Mutating a minibinder against YdfH

The target is the putative HTH-type transcriptional regulator YdfH from Burkholderiales.

Target sequence: MKQVTGTATVAHQLYAVVKERIINGLYGPGMRLTEQQMAAEFNTSRTPVREAMRLLTADGFVVFKPNSGTMVRTWSSAQIAEIFELRVLIEGEIAGHAARHIGLDEIAQLQALQDDIESGGPDTSEANAARIGRLNREFHRVIAQASHNERLIATLANAIELPIVQRTFRSYTVDQLRRSFGQHRELIDAFQVHDAAWAQSTMSCHIHSAKHTLLKANEHHDE

Starting binder sequence: DPDLDDFMRQFGGIEQFLEDLIQRKLDAAQAAGDEAQARHFRKLARILKRHFANKAKRARELHALFAADGKGPVLLAHFRRYL

All structures and binding outcomes here are computed predictions, not measurements.

1. Phe11Thr/His78Glu leaves predicted binding essentially unchanged from the starting design, which remains the parent. His78, in binder helix 3, lies against target Tyr15, Leu55 and Asp59 and hydrogen-bonds to Asp59. Glutamate only grazes this patch, and binder Tyr82 also loses its hydrogen bond to Asp59. In helix 1, Thr11 gives up a faint contact with target Asn158. The contacts do not explain why these losses are tolerated.

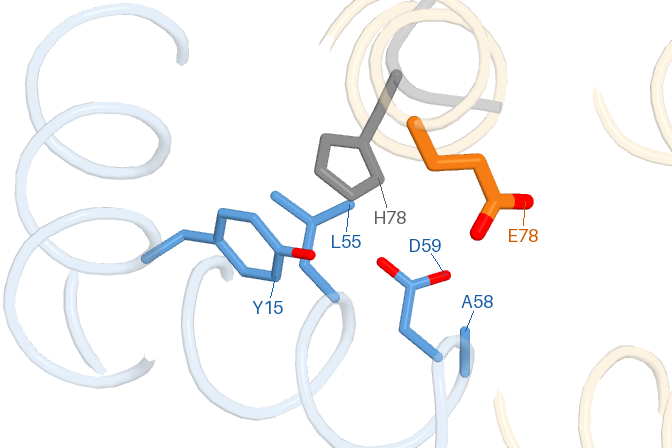
His78Glu beside target Tyr15, Leu55, Ala58 and Asp59, with the old side chain gray, the new one orange and target residues blue. In every panel, a dashed line is a polar contact in that particular model; the description keeps to bonds found in a majority of the models.

2. With Gly13Thr/His78Thr, predicted binding is about the same, and the parent stays. The short Thr78 rests on target Ala58 in place of histidine's wider contacts, while Thr13 in helix 1 loses glycine's light touch on target Arg151. Binder Phe11 settles against target Asn158, which may offset some of what is lost.

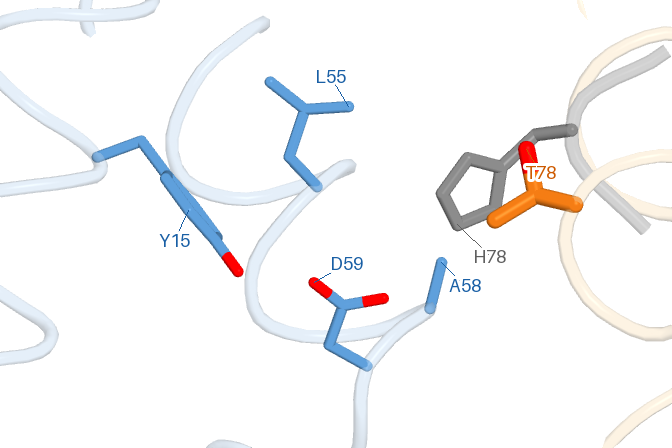
His78Thr with target Tyr15, Leu55, Ala58 and Asp59.

3. Leu21Ile/Tyr82Arg brings no clear predicted gain or loss and is not kept. In helix 1, Ile21 retains leucine's contact with target Glu93 but lets go of Leu89. In helix 3, Tyr82 hydrogen-bonds to target Asp59 and also meets Ala157 and Glu161. Arginine engages only Asp59, through a salt bridge that may compensate for the missing ring.

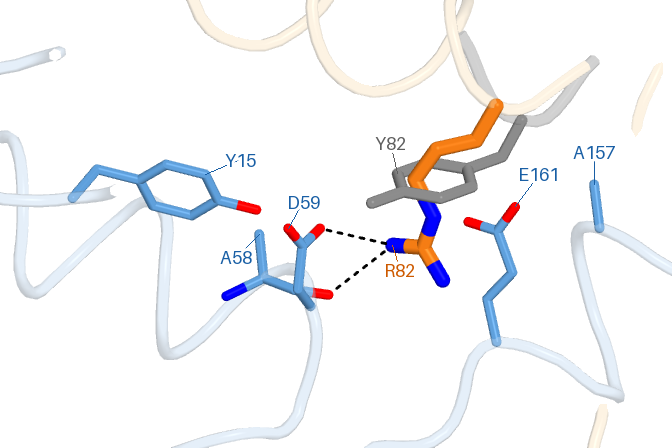
Tyr82Arg near target Asp59, Ala157 and Glu161.

4. Leu18Arg/Leu44Val is predicted to weaken binding severely and is discarded. In the parent, Leu18 of helix 1 sits against target Ile90 and Thr155, and Leu44 of helix 2 against target Glu85 and Leu89. The variant cannot be placed reliably on the target, so its contacts are unknown. Burying arginine's charge beside a nonpolar residue is a plausible cause, although this pair alone cannot separate the two mutations.

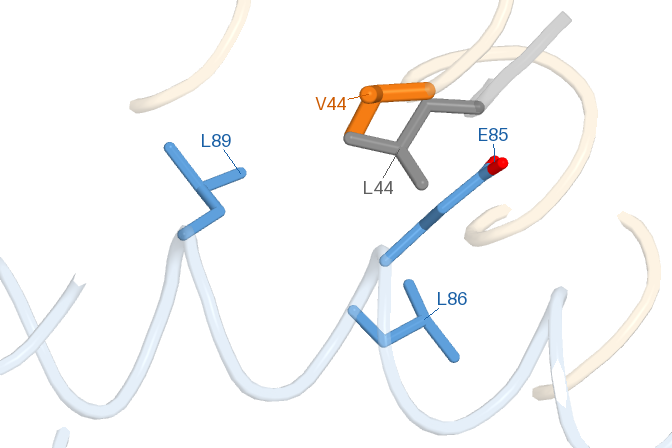
Leu44Val with target Glu85, Leu86 and Leu89.

5. For Arg81Trp/Leu83Pro, predicted binding is effectively unchanged, so the parent is retained. Near the binder's C-terminus, Arg81 and Leu83 only brush target His12 and Ala154, respectively. Trp81 lies along target Asn158 through Glu161 and hydrogen-bonds to the backbone at Ala157 and Asn158. Pro83 meets target Leu162 and Val165, and its backbone bonds to Arg137. Binder Tyr82, however, loses its hydrogen bond to target Asp59. Added contacts need not add up to a predicted gain.

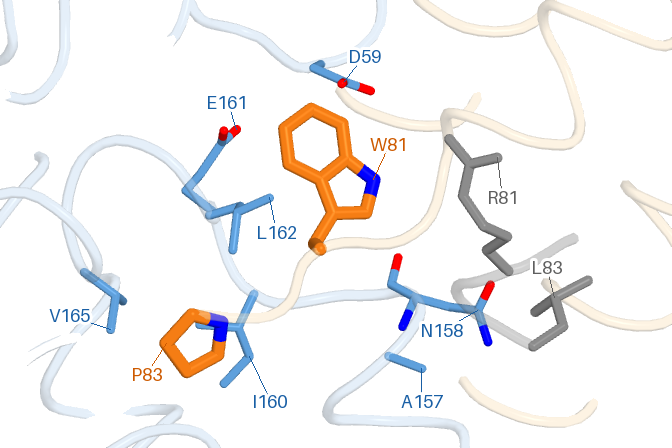
Arg81Trp/Leu83Pro near target Ala157, Asn158, Leu162 and Val165, with the old binder laid onto the new pose.

6. Leu44Val/Phe79His is predicted to neither strengthen nor weaken binding appreciably and is set aside. The shorter Val44 only skims target Glu85, Leu86 and Leu89, while His79 in helix 3 keeps phenylalanine's contact with target Ala58. Since Leu44Val is tolerated here, Leu18Arg becomes the likelier source of the large predicted loss in variant 4.

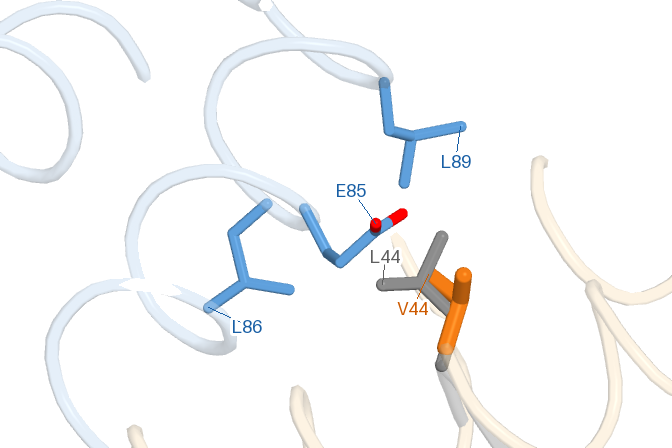
Leu44Val facing target Glu85, Leu86 and Leu89.

7. His51Gln/Phe79Leu is predicted to boost binding and becomes the parent. Gln51 in helix 2 leans on target Leu86 as histidine does, and Leu79 has less contact with target Ala58 than phenylalanine. The new interactions lie elsewhere: binder Lys55 hydrogen-bonds to the backbone of target Ile160, and binder Phe11 and Arg58 meet target Asn158 and Thr57, respectively. Binder Leu48 draws away from target Leu86. Removing the rings may let the helices settle differently, but neither mutation can be credited alone.

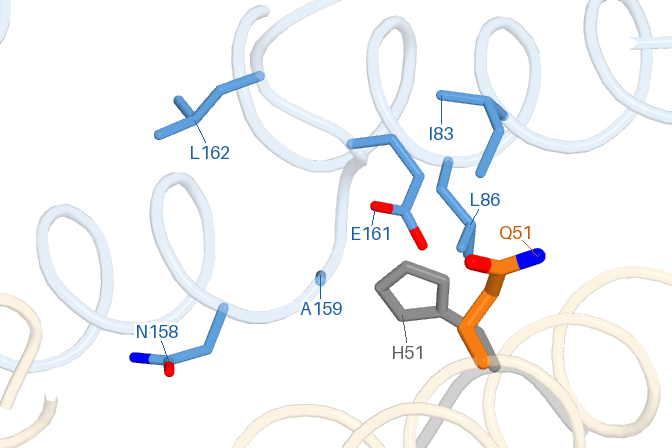
His51Gln among target Ile83, Leu86, Ala159 and Glu161.

8. Phe17Asp/Arg81Val leaves predicted binding level with the new parent and is not carried forward. Phe17 in helix 1 covers target Arg151, Leu152 and Thr155. Aspartate exchanges that packing for a salt bridge to Arg151, apparently a roughly even trade. Val81 loses only arginine's marginal contact with target Tyr15.

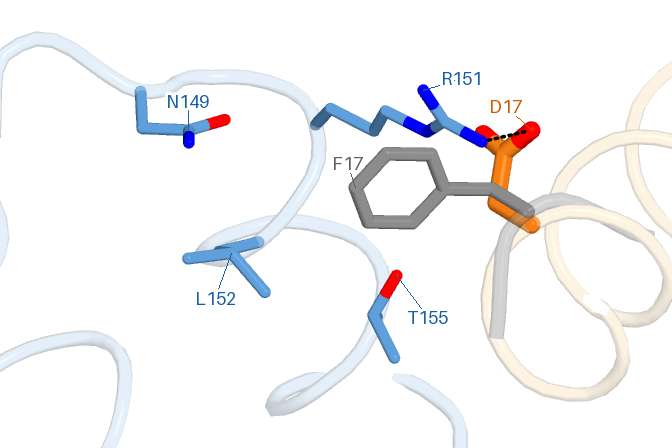
Phe17Asp with target Asn149, Arg151, Leu152 and Thr155.

9. Lys55Gln/Leu62Ala makes little difference to predicted binding, and the parent stands. Both positions are in helix 2. Gln55 drops lysine's hydrogen bonds to the target backbone at Asn158 and Ile160, and Ala62 keeps little of leucine's packing on target Arg54, Thr57 and Ala58. Compensation may come from binder Leu48 returning to target Leu86 and binder Arg58 bonding to the backbone of target Ala58.

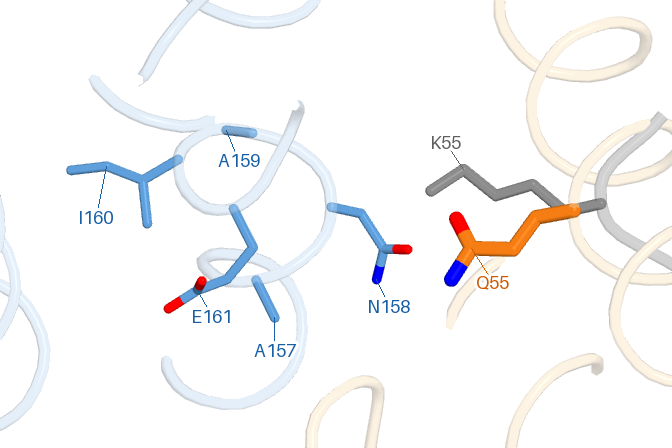
Lys55Gln alongside target residues Ala157 through Glu161.

10. Phe17Tyr/Ala59Tyr is predicted to stabilize the complex, and both mutations join the parent. Tyr17 preserves the ring's contacts with target Arg151, Leu152 and Thr155 and adds a hydrogen bond to Asn149. In helix 2, Tyr59 just reaches target Ala58, whereas alanine has no lasting contact. Binder Arg58 also shifts from target Thr57 to Ala58, bonding to its backbone. Adding a polar interaction without sacrificing packing is an appealing explanation, though the mutations are not tested separately.

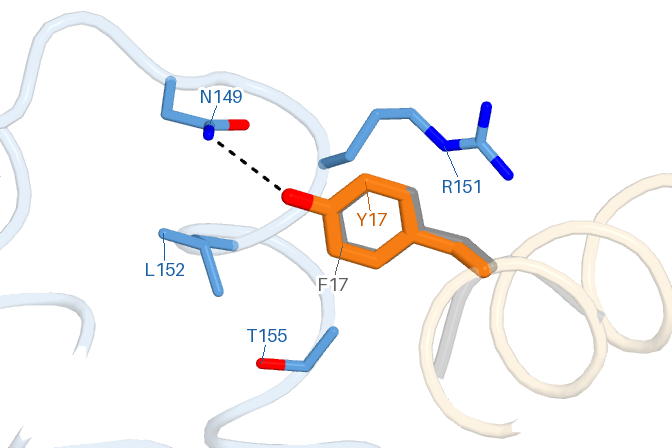
Phe17Tyr with target Asn149, Arg151, Leu152 and Thr155.

11. Leu44Ile/Leu83Lys gives a predicted loss against this parent and is dropped. Ile44 holds on to target Glu85 but not Leu89. The terminal Lys83 replaces leucine's glancing contacts at target Ala154 and Asn158 with a salt bridge to Asp59. Meanwhile, hydrogen bonds disappear between binder Tyr82 and target Asp59, and between the binder's Gly13 backbone and target Arg151. Lysine may compete with Tyr82 for the same carboxylate, but either mutation could contribute.

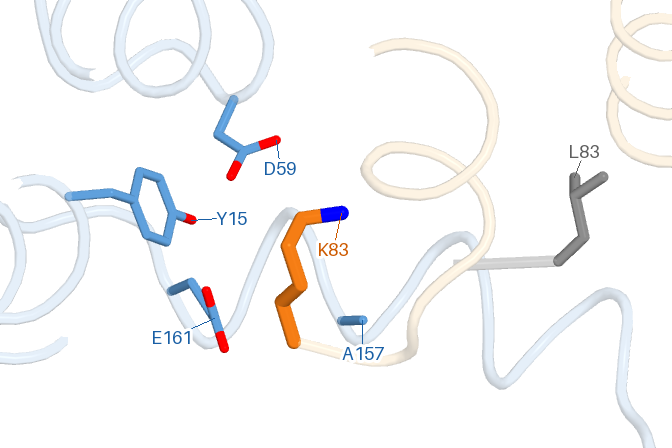
Leu83Lys near target Tyr15, Asp59, Ala157 and Glu161, with the old binder superimposed on the new pose.

12. With Lys55Thr/His78Phe, predicted binding is reduced, so neither mutation is kept. Thr55 lacks the length and amino group that let lysine reach the backbone of target Asn158 and Ile160. Phe78 fits against target Tyr15, Leu55, Ala58 and Asp59, but cannot supply histidine's hydrogen bond to Asp59. Earlier parents tolerate losing the bonds at either position, so the cost may come from losing both together or from these particular replacements.

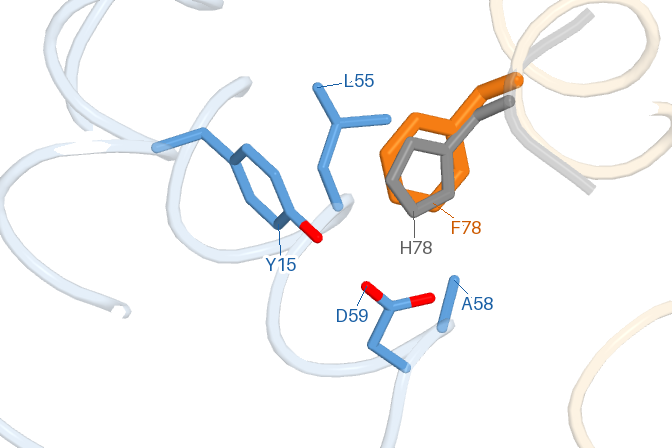
His78Phe beside target Tyr15, Leu55, Ala58 and Asp59.

13. Lys55Gln/Tyr82Phe is predicted to diminish binding, leaving the parent in place. Gln55 keeps a hydrogen bond to the backbone of target Asn158 but not Ile160. Phe82 still contacts target Asp59 and Ala157, and its backbone still bonds to Asn158, but it loses the hydroxyl's bond to Asp59 and the contact with Leu162. Binder Ile14 and Phe52 also come away from target Asn158. Several modest losses around one part of the target may be accumulating.

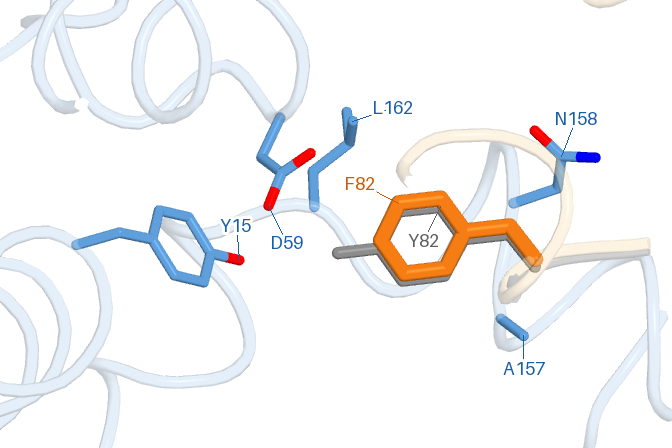
Tyr82Phe with target Asp59, Ala157, Asn158 and Leu162.

14. Predicted binding holds steady with Leu48Tyr/Leu75Phe, which is not adopted. Both leucines are only loosely in touch with the target. The larger Tyr48 in helix 2 rests on target Leu86, and Phe75 in helix 3 on target Ala58. Binder Gln51 loses its own contact with Leu86, so the added bulk may partly redistribute existing packing.

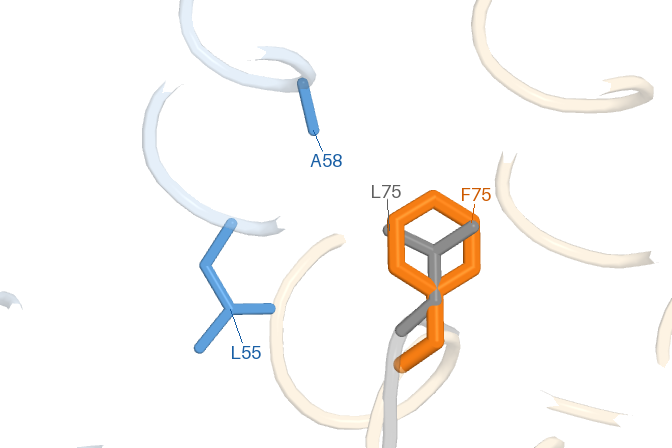
Leu75Phe next to target Leu55 and Ala58.

15. Gly13Gln/Tyr17Gln produces no real change in predicted binding, and the parent is kept. Position 13 loses its backbone hydrogen bond to target Arg151. Gln17 touches Arg151 but gives up tyrosine's interactions with target Asn149, Leu152 and Thr155. Elsewhere, binder Gln51 gains hydrogen bonds to target Glu161 and the Ala159 backbone, which may balance the losses. Tyrosine is therefore not the only residue tolerated at position 17.

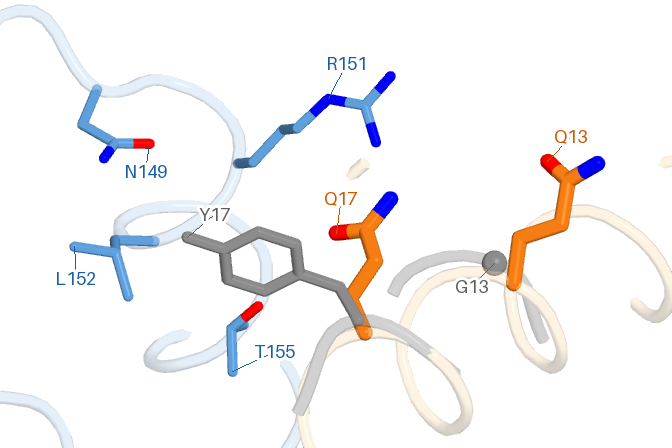
Gly13Gln/Tyr17Gln with target Asn149, Arg151, Leu152 and Thr155.

16. Leu48Ala/Lys55Val is predicted to leave the complex about as stable and is not taken forward. Ala48, like leucine, only grazes target Leu86. Val55 cannot make lysine's hydrogen bonds and just brushes target Asn158 and Glu161. Binder Gln51 picks up a bond to the backbone of target Ala159, perhaps standing in for lysine on the same stretch of the target.

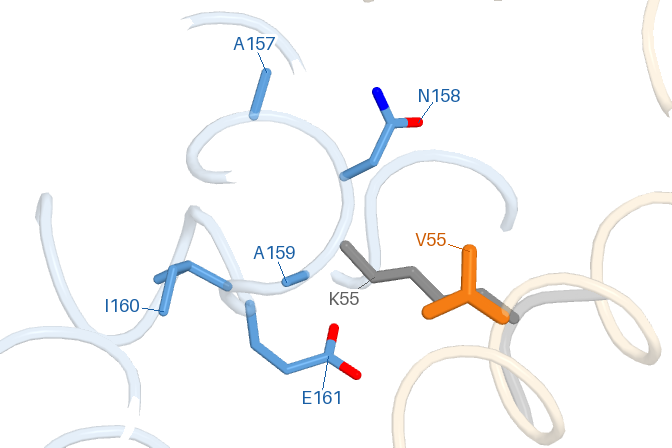
Lys55Val alongside target residues Ala157 through Glu161.

17. With Gln37Glu/Tyr82Phe, predicted binding is roughly unchanged, and the parent remains. Position 37 in helix 2 has no persistent target contact with either side chain. Phe82 keeps its contact with target Ala157 and its backbone bond to Asn158, while losing Asp59 and Leu162. The hydroxyl appears dispensable here, suggesting that the predicted loss in variant 13 involves Lys55Gln, through the combination or its effect in this parent.

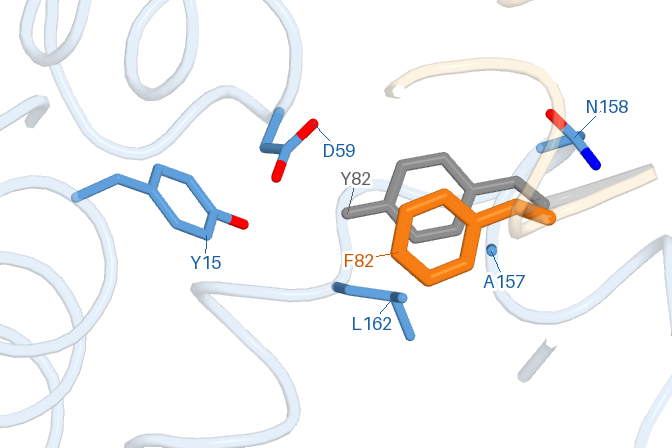
Tyr82Phe near target Tyr15, Asp59, Ala157, Asn158 and Leu162.

The best design overall is variant 10, which carries Phe17Tyr/His51Gln/Ala59Tyr/Phe79Leu. It shows a large predicted gain over the starting design, and its interface is modeled with confidence.

Final binder sequence: DPDLDDFMRQFGGIEQYLEDLIQRKLDAAQAAGDEAQARHFRKLARILKRQFANKAKRYRELHALFAADGKGPVLLAHLRRYL

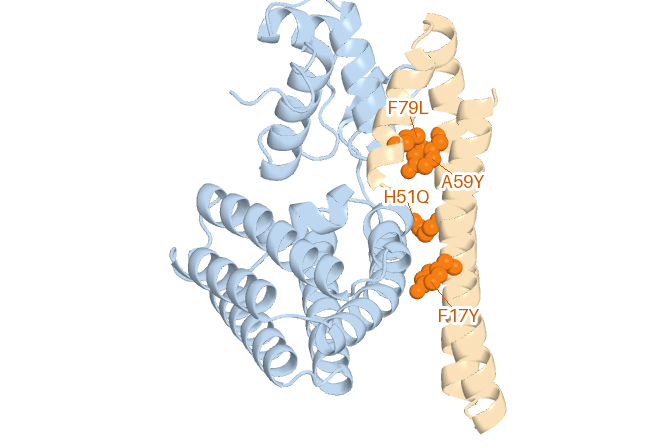
The whole final complex, with the target pale blue, the binder pale orange and side chains that differ from the start as orange spheres.

For this target, the predictions favor broad nonpolar packing bordered by complementary charges. On binder helix 1, Ile14, Leu18 and Ile22 cover target Ala154, Thr155, Ile90 and Leu89. On helix 2, Leu44 and Ile47 lie over target Glu85, Leu86 and Leu89, while Leu62 and Phe66 cover the patch around target Arg54. Binder Lys25, Arg50, Asp69 and Lys71 form salt bridges with target Glu93, Glu82, Arg54 and Glu51, respectively, although no variant tests these pairs.

The favored mutations come in pairs: glutamine at binder position 51 with leucine at 79, and tyrosines at 17 and 59. Side chains that both pack and hydrogen-bond recur in the best design, with Tyr17 reaching target Asn149, Lys55 the target backbone at Asn158 and Ile160, and His78 and Tyr82 target Asp59. Each can be replaced in some context without a predicted loss.

The predictions argue most strongly against arginine in place of binder Leu18, an inference from paired mutations. They also disfavor weakening the bonds of Lys55 while placing phenylalanine at position 78 or 82, and combining isoleucine at 44 with lysine at 83. Variants with extra aromatic bulk at binder positions 48, 75 or 81 make new contacts but offer no predicted gain.